Client: The target is ribosome-binding factor A from [Eubacterium] brachy: MGRGYRAGRLGEEIRKVASELLIHQLKDPRLMTGMVGVTGVDVSADGSYATIYMSYLPVGDMDNLNVEKAKKDVIEAMEHSKGIIKREIGKHVKIRHIPELLFKYDKSLDYGRRIDELIEQVHKDEE

The starting antibody Fv is: VH: QVQLQESGPGLVKPSETLSLTCSVSGASINNHLWIWIRQPAGKGLEWIGRFFNPQFILYNPSLRSRVTMSVDTSKNQFSLKLTSVTAADTAVYYCARQYLGGKRGSTIDYWGQGTLVTVSS VL: DIQMTQSPATLSASVGDRVSITCRASQSIRSYLAWYQQKPGKAPKLLIYKASSLQSGVPSRFSGSGSGSEFTLTISSLQPDDFAIYYCQQSKSAPLTFGQGTKVEIK

Predicted complex (target, then binder):
Amino acid sequence: MGRGYRAGRLGEEIRKVASELLIHQLKDPRLMTGMVGVTGVDVSADGSYATIYMSYLPVGDMDNLNVEKAKKDVIEAMEHSKGIIKREIGKHVKIRHIPELLFKYDKSLDYGRRIDELIEQVHKDEE
Amino acid sequence: QVQLQESGPGLVKPSETLSLTCSVSGASINNHLWIWIRQPAGKGLEWIGRFFNPQFILYNPSLRSRVTMSVDTSKNQFSLKLTSVTAADTAVYYCARQYLGGKRGSTIDYWGQGTLVTVSS
Amino acid sequence: DIQMTQSPATLSASVGDRVSITCRASQSIRSYLAWYQQKPGKAPKLLIYKASSLQSGVPSRFSGSGSGSEFTLTISSLQPDDFAIYYCQQSKSAPLTFGQGTKVEIK
């Protein structure tokens, strides 16, 4: 019998674990074509599901189709790593049931839809 | 114009932590990809990692168990720590900027002058 | 990891010669390739980006060609200032990787 976290605290602990794994452990080549980050985690009211929100920053001279493929590949890589992520959550958080993990993109940080605008914005300050 | 300058101890003892800072002028640190690269004497270049804003960090898998990069936006600086160093970590360390893409490509266009870090007893 | 292999390791040539350096990638990198020049004691300097585009301020005697997995840097008329080590670098996928370098020696 373990002690659970409140949903908000559990979400933040899952975010930390997922971010640490992404930065230091996950090796899937699909994670390496741009920059990937974990921006937040929402845990369902009953603790059954945790939605891990991702953000993707394209790097290089990619058109929108290549960016959308890369973003899909990132989700598939995270799905492939779901077991490792759940195991690490269990090590760091004392809860009765590890939530099922869902991966979605954070729409407020969707750089892929505005790549030309992002590149222009990022480099404008050089003038 | 954009300028980068590395600073930190030039001598580090084995098993200790190498710590370097890059000071950036002429651009906001939060608006570009920033990287660390190293070059052992007489050898090629090894990319260490890059970041874009605090939320995007990517390390070379060969080093990532020992590497931490961080940013201090108030000082417009970013930093590298490499733990448990050995003689193999002796190198010239460069901080640099990488463009995201677009007209100029995704290239490393501004380099610091480099700083030699020697790992020795 | 994408491995980058340069040839030759060392190139000796006279002023005025046309010289070429080859870079091969272990898998296709499309045109995500750059060329750098490094002189002793200095940081690398960008010459060519996107395989064939000349960086601003670089002399027009430098040119790049290729796509996919094989690339060439050409110096059309070698000058004394071109004594340096040249590196190719791929930016398709992290970790970013460099060729082992080509030293150009001028007689």
């Amino acid at each position: 019998m373990g002690r659970g976290y409140r949903a908000g605290r559990l979400g933040e602990e899952i975010r930390k674990v997922a971010s640490e794994l992404l930065i230091h452990q996950l090796k899937d080549p699909r994670l390496m074509t741009g920059m990937v980050g974990v921006t937040g985690v929402d845990v369902s009211a009953d603790g059954s599901y945790a939605t891990i929100y991702m953000s993707y920053l394209p790097v290089g001279d990619m058109d929108n189709l290549n960016v959308e493929k890369a973003k899909k590949d990132v989700i598939e890589a995270m799905e492939h790593s779901k077991g490792i992520i759940k195991r690490e959550i269990g090590k760091h958080v004392k809860i009765r049931h590890i939530p099922e993990l869902l991966f979605k993109y954070d729409k407020s940080l969707d750089y892929g839809r505005r790549i030309d605008e992002l590149i222009e914005q990022v480099h404008k300050d050089e003038e | 114009q954009v300028q980068l300058q590395e600073s930190g101890p030039g001598l580090v003892k084995p098993s200790e932590t190498l710590s370097l800072t890059c000071s950036v002028s002429g651009a906001s640190i939060n608006n570009h990809l920033w990287i660390w690269i190293r070059q052992p004497a007489g050898k090629g270049l090894e990319w260490i990692g890059r970041f874009f804003n605090p939320q995007f960090i990517l390390y070379n898998p060969s080093l990532r168990s020992r590497v931490t990069m961080s940013v201090d936006t108030s000082k417009n600086q970013f930093s590298l720590k490499l733990t448990s160093v050995t003689a193999a970590d002796t190198a010239v360390y460069y901080c640099a900027r990488q463009y995201l893409g677009g007209k100029r490509g995704s290239t490393i266009d501004y380099w610091g002058q480099g700083t030699l870090v020697t790992v020795s007893s | 990891d994408i491995q980058m292999t340069q040839s030759p390791a060392t190139l000796s040539a006279s002023v005025g010669d046309r010289v070429s350096i080859t870079c091969r990638a272990s898998q296709s990198i499309r045109s995500y390739l750059a060329w750098y020049q490094q002189k002793p004691g200095k940081a690398p300097k960008l010459l060519i980006y996107k395989a064939s585009s000349l960086q601003s301020g670089v002399p027009s005697r430098f040119s790049g060609s290729g796509s996919g997995s094989e690339f060439t840097l050409t110096i059309s008329s070698l000058q004394p200032d071109d004594f340096a080590i040249y590196y190719c670098q791929q930016s398709k996928s992290a970790p970013l990787t460099f060729g082992q370098g080509t030293k150009v020696e001028i007689k």

Consultant: All structures and outcomes here are computed predictions, untested by experiment.

Client: The first step combines N to D at position H:31 with A to S at position L:94, numbering sequentially along the heavy (H:) and light (L:) chains. What happens?

Consultant: H:N31 grazes the target's V122, while L:A94 rests against its M32 and shares a backbone hydrogen bond with it. The pair is predicted to be damaging, so the starting design stays. The variant has no reliable placement on the target. Both substitutions add polarity beside hydrophobic residues, but their effects cannot be separated.

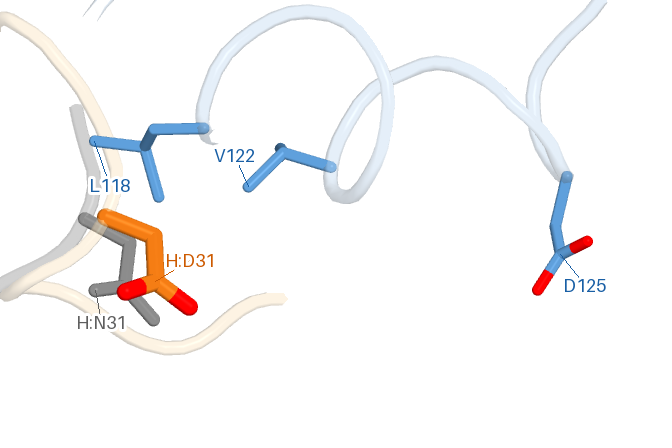
N to D at position H:31 near the target's L118, V122 and D125, with the old side chain gray, the new one orange and target residues blue. Dashes in these pictures mark polar contacts in a single prediction; the text counts only contacts that most of the models share.

Client: What about Y to L at position H:59?

Consultant: H:Y59, in CDR-H2, lies against the target's I23 and H24. Predicted affinity rises, making this the best design so far. Leucine keeps both contacts, and the backbone of H:V67 gains a hydrogen bond to H24. The smaller side chain may let this edge of the antibody settle closer.

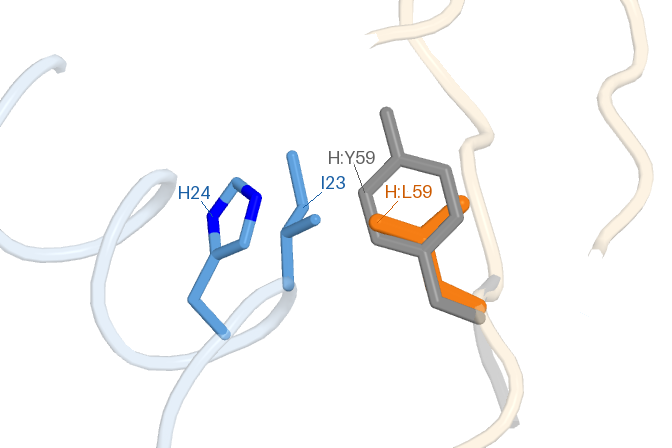
Y to L at position H:59, beside the target's I23 and H24.

Client: And L to M at position H:59?

Consultant: H:L59 sits on that same I23 and H24 patch. Methionine ranks far lower, with no dependable binding pose, so leucine stays. Hydrophobicity alone seems insufficient: a flexible, unbranched chain may fit less snugly than leucine or tyrosine.

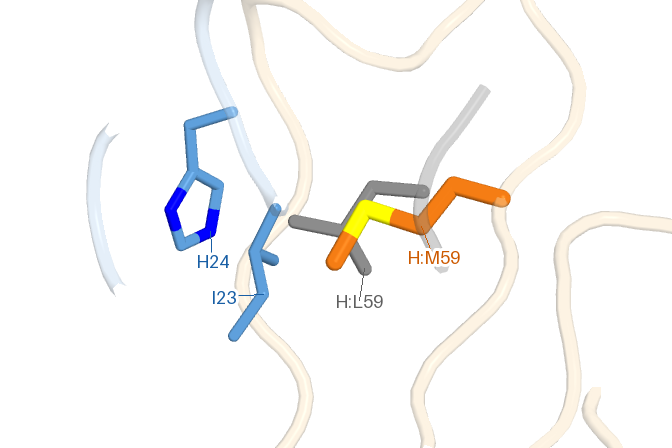
L to M at position H:59, beside the target's I23 and H24.

Client: How about R to T at position H:104 with R to L at position L:30?

Consultant: In the best design so far, H:R104 has no lasting target contact and L:R30 only brushes the target's N66. The variant is a much poorer predicted binder and is dropped. Its placement is uncertain. Removing positive charge might weaken attraction to the target's acidic loop around D61, though such sparse contacts explain little.

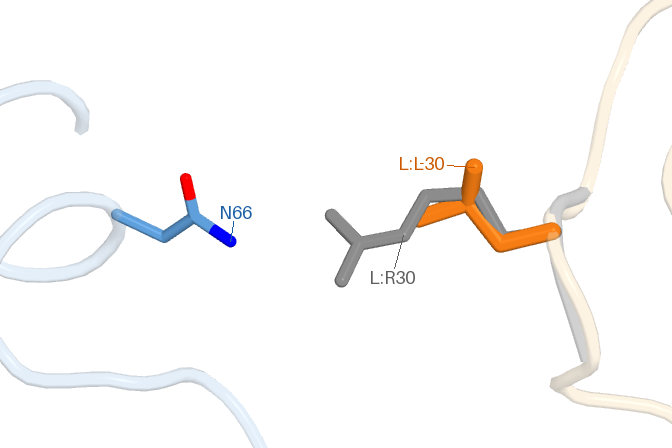
R to L at position L:30, overlaid on the earlier pose near the target's N66.

Client: What comes of F to Y at position H:56 plus I to Q at position H:57?

Consultant: H:F56 lies across the target's sheet, touching M35, V36, G37, S55, Y56, L57 and Y111, while H:I57 meets its I23. This pair is predicted to bind far worse and is set aside. Tyrosine hydrogen-bonds to S55 but loses Y56, L57 and Y111, and glutamine still reaches I23. Added polarity probably suits this greasy surface poorly, though either substitution could be responsible.

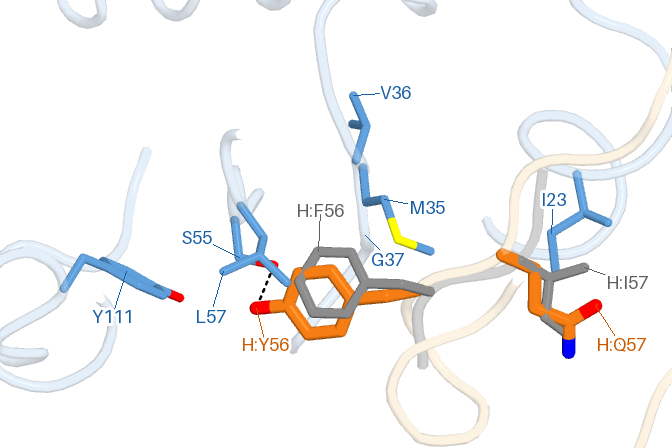
F to Y at position H:56 and I to Q at position H:57, with the target's I23, M35, V36, G37, S55, L57 and Y111.

Client: And Y to L at position L:32?

Consultant: L:Y32, in CDR-L1, leans on the target's D61. Predicted affinity falls sharply, and tyrosine is retained. No trustworthy pose emerges. Leucine offers neither a flat ring nor a hydroxyl, so it is plausibly a poor neighbor for an aspartate.

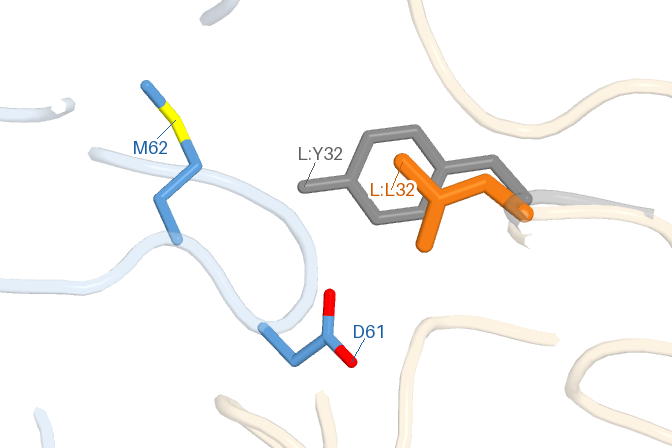
Y to L at position L:32, overlaid on the earlier pose by the target's D61 and M62.

Client: What does R to T at position H:104 do alone?

Consultant: This CDR-H3 arginine has no persistent partner on the target. The substitution ranks lower and is not kept. Threonine finds no partner either, so contacts do not explain the loss. The drop is smaller than when L:R30 also changed, suggesting that both substitutions hurt there.

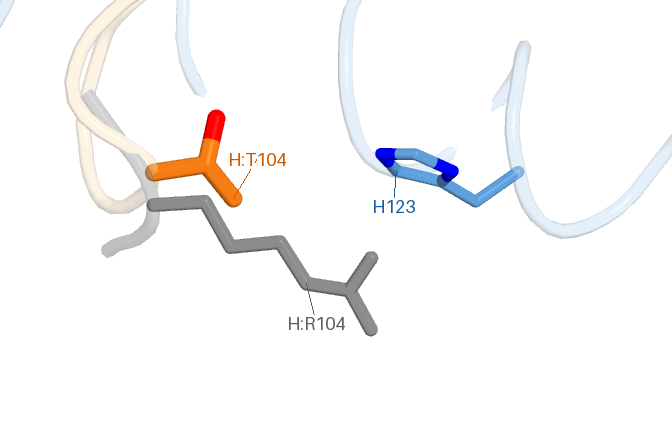
R to T at position H:104, near the target's H123.

Client: How does K to F at position L:50 fare?

Consultant: L:K50, in CDR-L2, forms a salt bridge with the target's D61. The variant is a better predicted binder and becomes the best design so far. Phenylalanine only skims D61, but H:L100 gains contact with the target's I115. An exposed salt bridge may be worth little, and the ring could help position nearby CDR-H3.

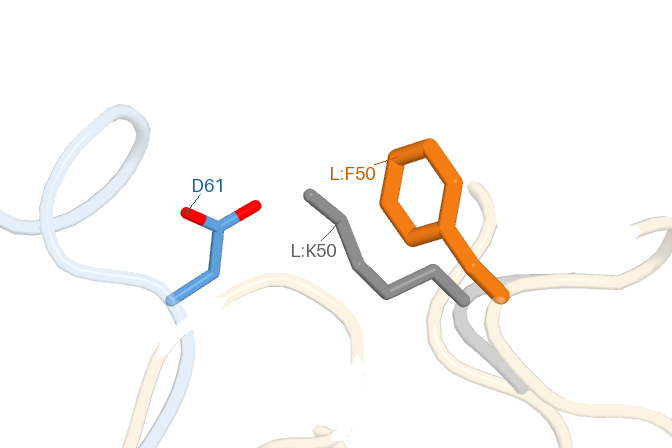
K to F at position L:50, beside the target's D61.

Client: And F to P at position L:50?

Consultant: L:F50 has just that light touch on D61. Proline is predicted to bind worse, so phenylalanine remains. Proline makes no stable target contact. H:L100 shifts from the target's I115 toward L57 and V59, losing its backbone hydrogen bond to G60, although L:Y32 gains one to D61's backbone. This fits the idea that the ring supports CDR-H3.

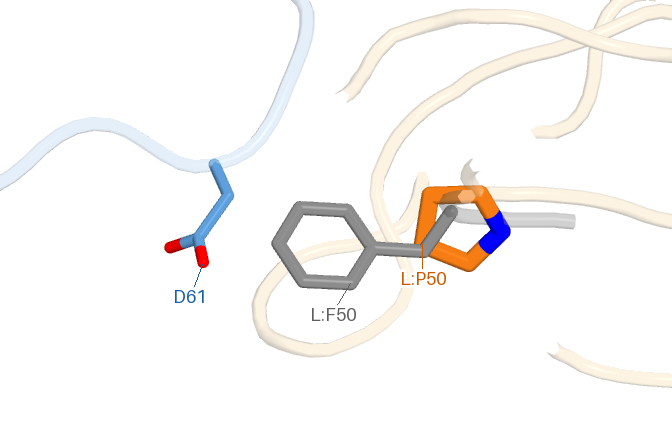
F to P at position L:50, near the target's D61.

Client: What about F to L at position H:56 together with Y to V at position H:99?

Consultant: H:F56 covers the target's sheet from M35 across to L57 and Y111, and H:Y99 touches its H123. The combination is predicted to be advantageous and is carried forward. Leucine keeps M35, V36, L57 and Y111, valine has no regular target contact, and H:N53 gains a hydrogen bond to Y111. A smaller hydrophobe may cover the essential patch while letting CDR-H2 adjust, but neither substitution can take the credit alone.

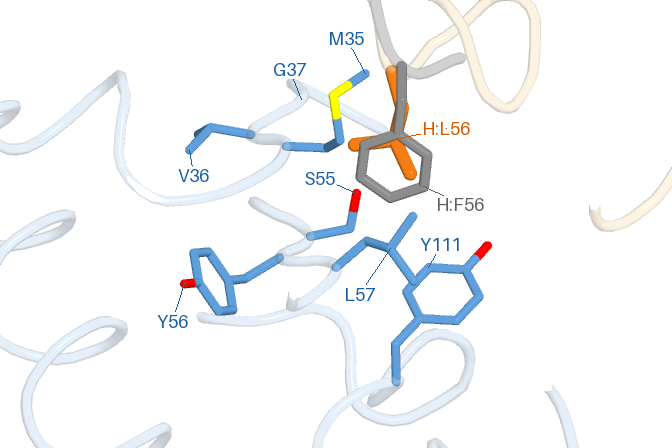
F to L at position H:56, with the target's M35, V36, G37, S55, Y56, L57 and Y111.

Client: What happens with L to M at position H:100?

Consultant: H:L100 contacts the target's L57 and makes a backbone hydrogen bond with G60. Methionine is predicted to be tolerated, ranking about level, so leucine stays. The G60 bond survives, the L57 contact goes, and H:F52 picks up the target's L118. The backbone may matter more here than the exact hydrophobic side chain.

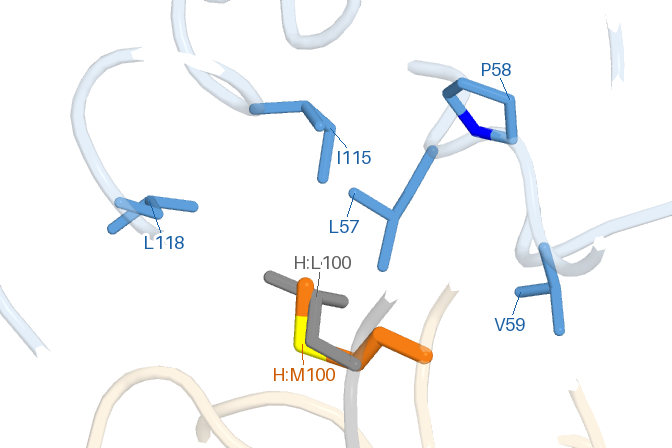
L to M at position H:100, among the target's L57, P58, V59, I115 and L118.

Client: And G to L at position H:102?

Consultant: H:G102 also pairs its backbone with the target's G60. Predicted affinity falls, and glycine is kept. Leucine merely grazes the target's D63. Both backbone bonds to G60 disappear, as does the bond from H:R50 to the target's G34. This close approach probably needs glycine's small size or flexibility.

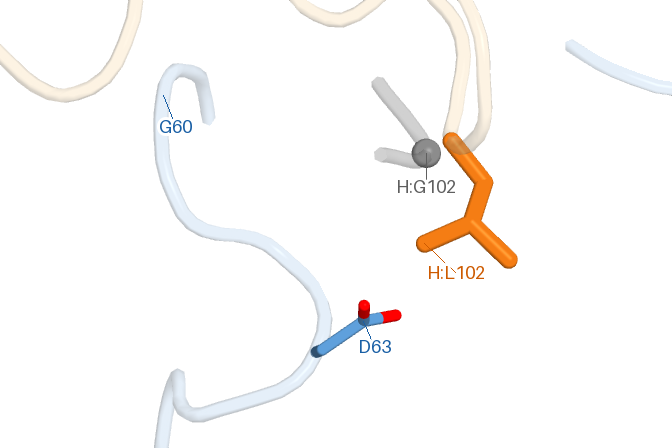
G to L at position H:102, near the target's G60 and D63.

Client: How about Q to T at position H:55 with R to Y at position H:97?

Consultant: H:Q55 rests on the target's T39, while H:R97 has no consistent target contact. The pair ranks lower and is discarded. Threonine adds contact with the target's V38 and a hydrogen bond to Y111, tyrosine stays unengaged, and L:R30 gains salt bridges to D61 and D63. However, H:R50 loses its bond to G34 and H:L100 its bond to G60. Those links to the target's backbone may outweigh the gains, whichever substitution disturbs them.

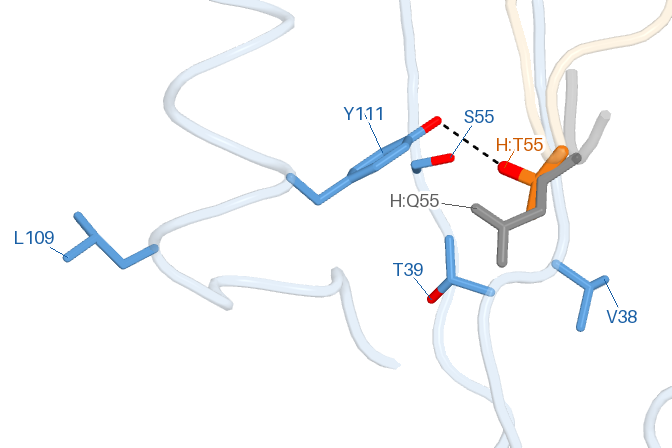
Q to T at position H:55, with the target's V38, T39, S55, L109 and Y111.

Client: What does I to P at position H:57 do?

Consultant: H:I57 nestles against the target's I23. Proline is predicted to be severely damaging, so isoleucine stays. The variant cannot be placed with confidence. Proline may both shrink the hydrophobic contact and distort the backbone between H:L56 and H:L58.

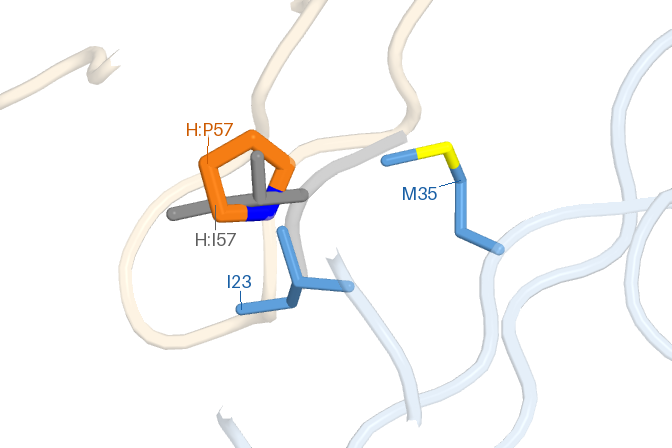
I to P at position H:57, overlaid on the earlier pose with the target's I23 and M35.

Client: And I to S at position H:57?

Consultant: The contact at stake is again I23. Serine gives a far poorer predicted binder and is dropped, again without a reliable pose. Since serine lacks proline's backbone constraint, isoleucine's hydrophobic bulk probably matters in itself, which also fits the earlier variant containing glutamine.

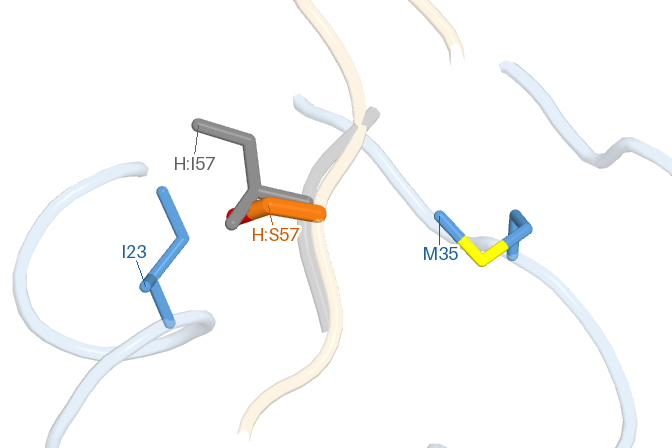
I to S at position H:57, overlaid on the earlier pose with the target's I23 and M35.

Client: Which design is best overall?

Consultant: The one combining Y to L at position H:59, K to F at position L:50, F to L at position H:56 and Y to V at position H:99. It ranks far higher than the start, with a confidently modelled interface.

Its sequence is: VH: QVQLQESGPGLVKPSETLSLTCSVSGASINNHLWIWIRQPAGKGLEWIGRFFNPQLILLNPSLRSRVTMSVDTSKNQFSLKLTSVTAADTAVYYCARQVLGGKRGSTIDYWGQGTLVTVSS VL: DIQMTQSPATLSASVGDRVSITCRASQSIRSYLAWYQQKPGKAPKLLIYFASSLQSGVPSRFSGSGSGSEFTLTISSLQPDDFAIYYCQQSKSAPLTFGQGTKVEIK

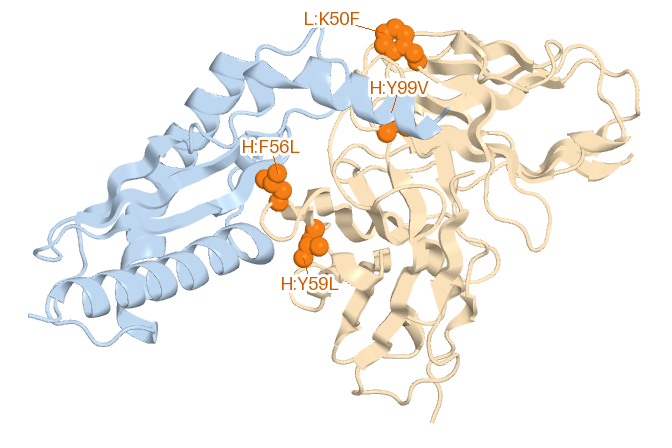
The final complex, with the target pale blue, the binder pale orange and side chains differing from the start as orange spheres.

Client: What does this target want from a binder?

Consultant: The predictions favor a hydrophobic CDR-H2 stretch: leucine at H:56 on the target's M35, V36, L57 and Y111, isoleucine at H:57 on I23, and leucine at H:59 on I23 and H24. H:L33, H:F52 and H:L58 extend that surface, and H:R64 hydrogen-bonds to the target's backbone from H24 to L26, though these positions were never varied.

They also favor preserving hydrogen bonds to the backbone of the target's G34 and G60, with leucine or methionine at H:100 and glycine at H:102. Near the target's D61, they prefer tyrosine at L:32 and phenylalanine at L:50.

They argue against polar residues or proline at H:57, methionine at H:59, proline at L:50, bulk at H:102, and casually removing arginines such as H:R104 that appear to touch nothing.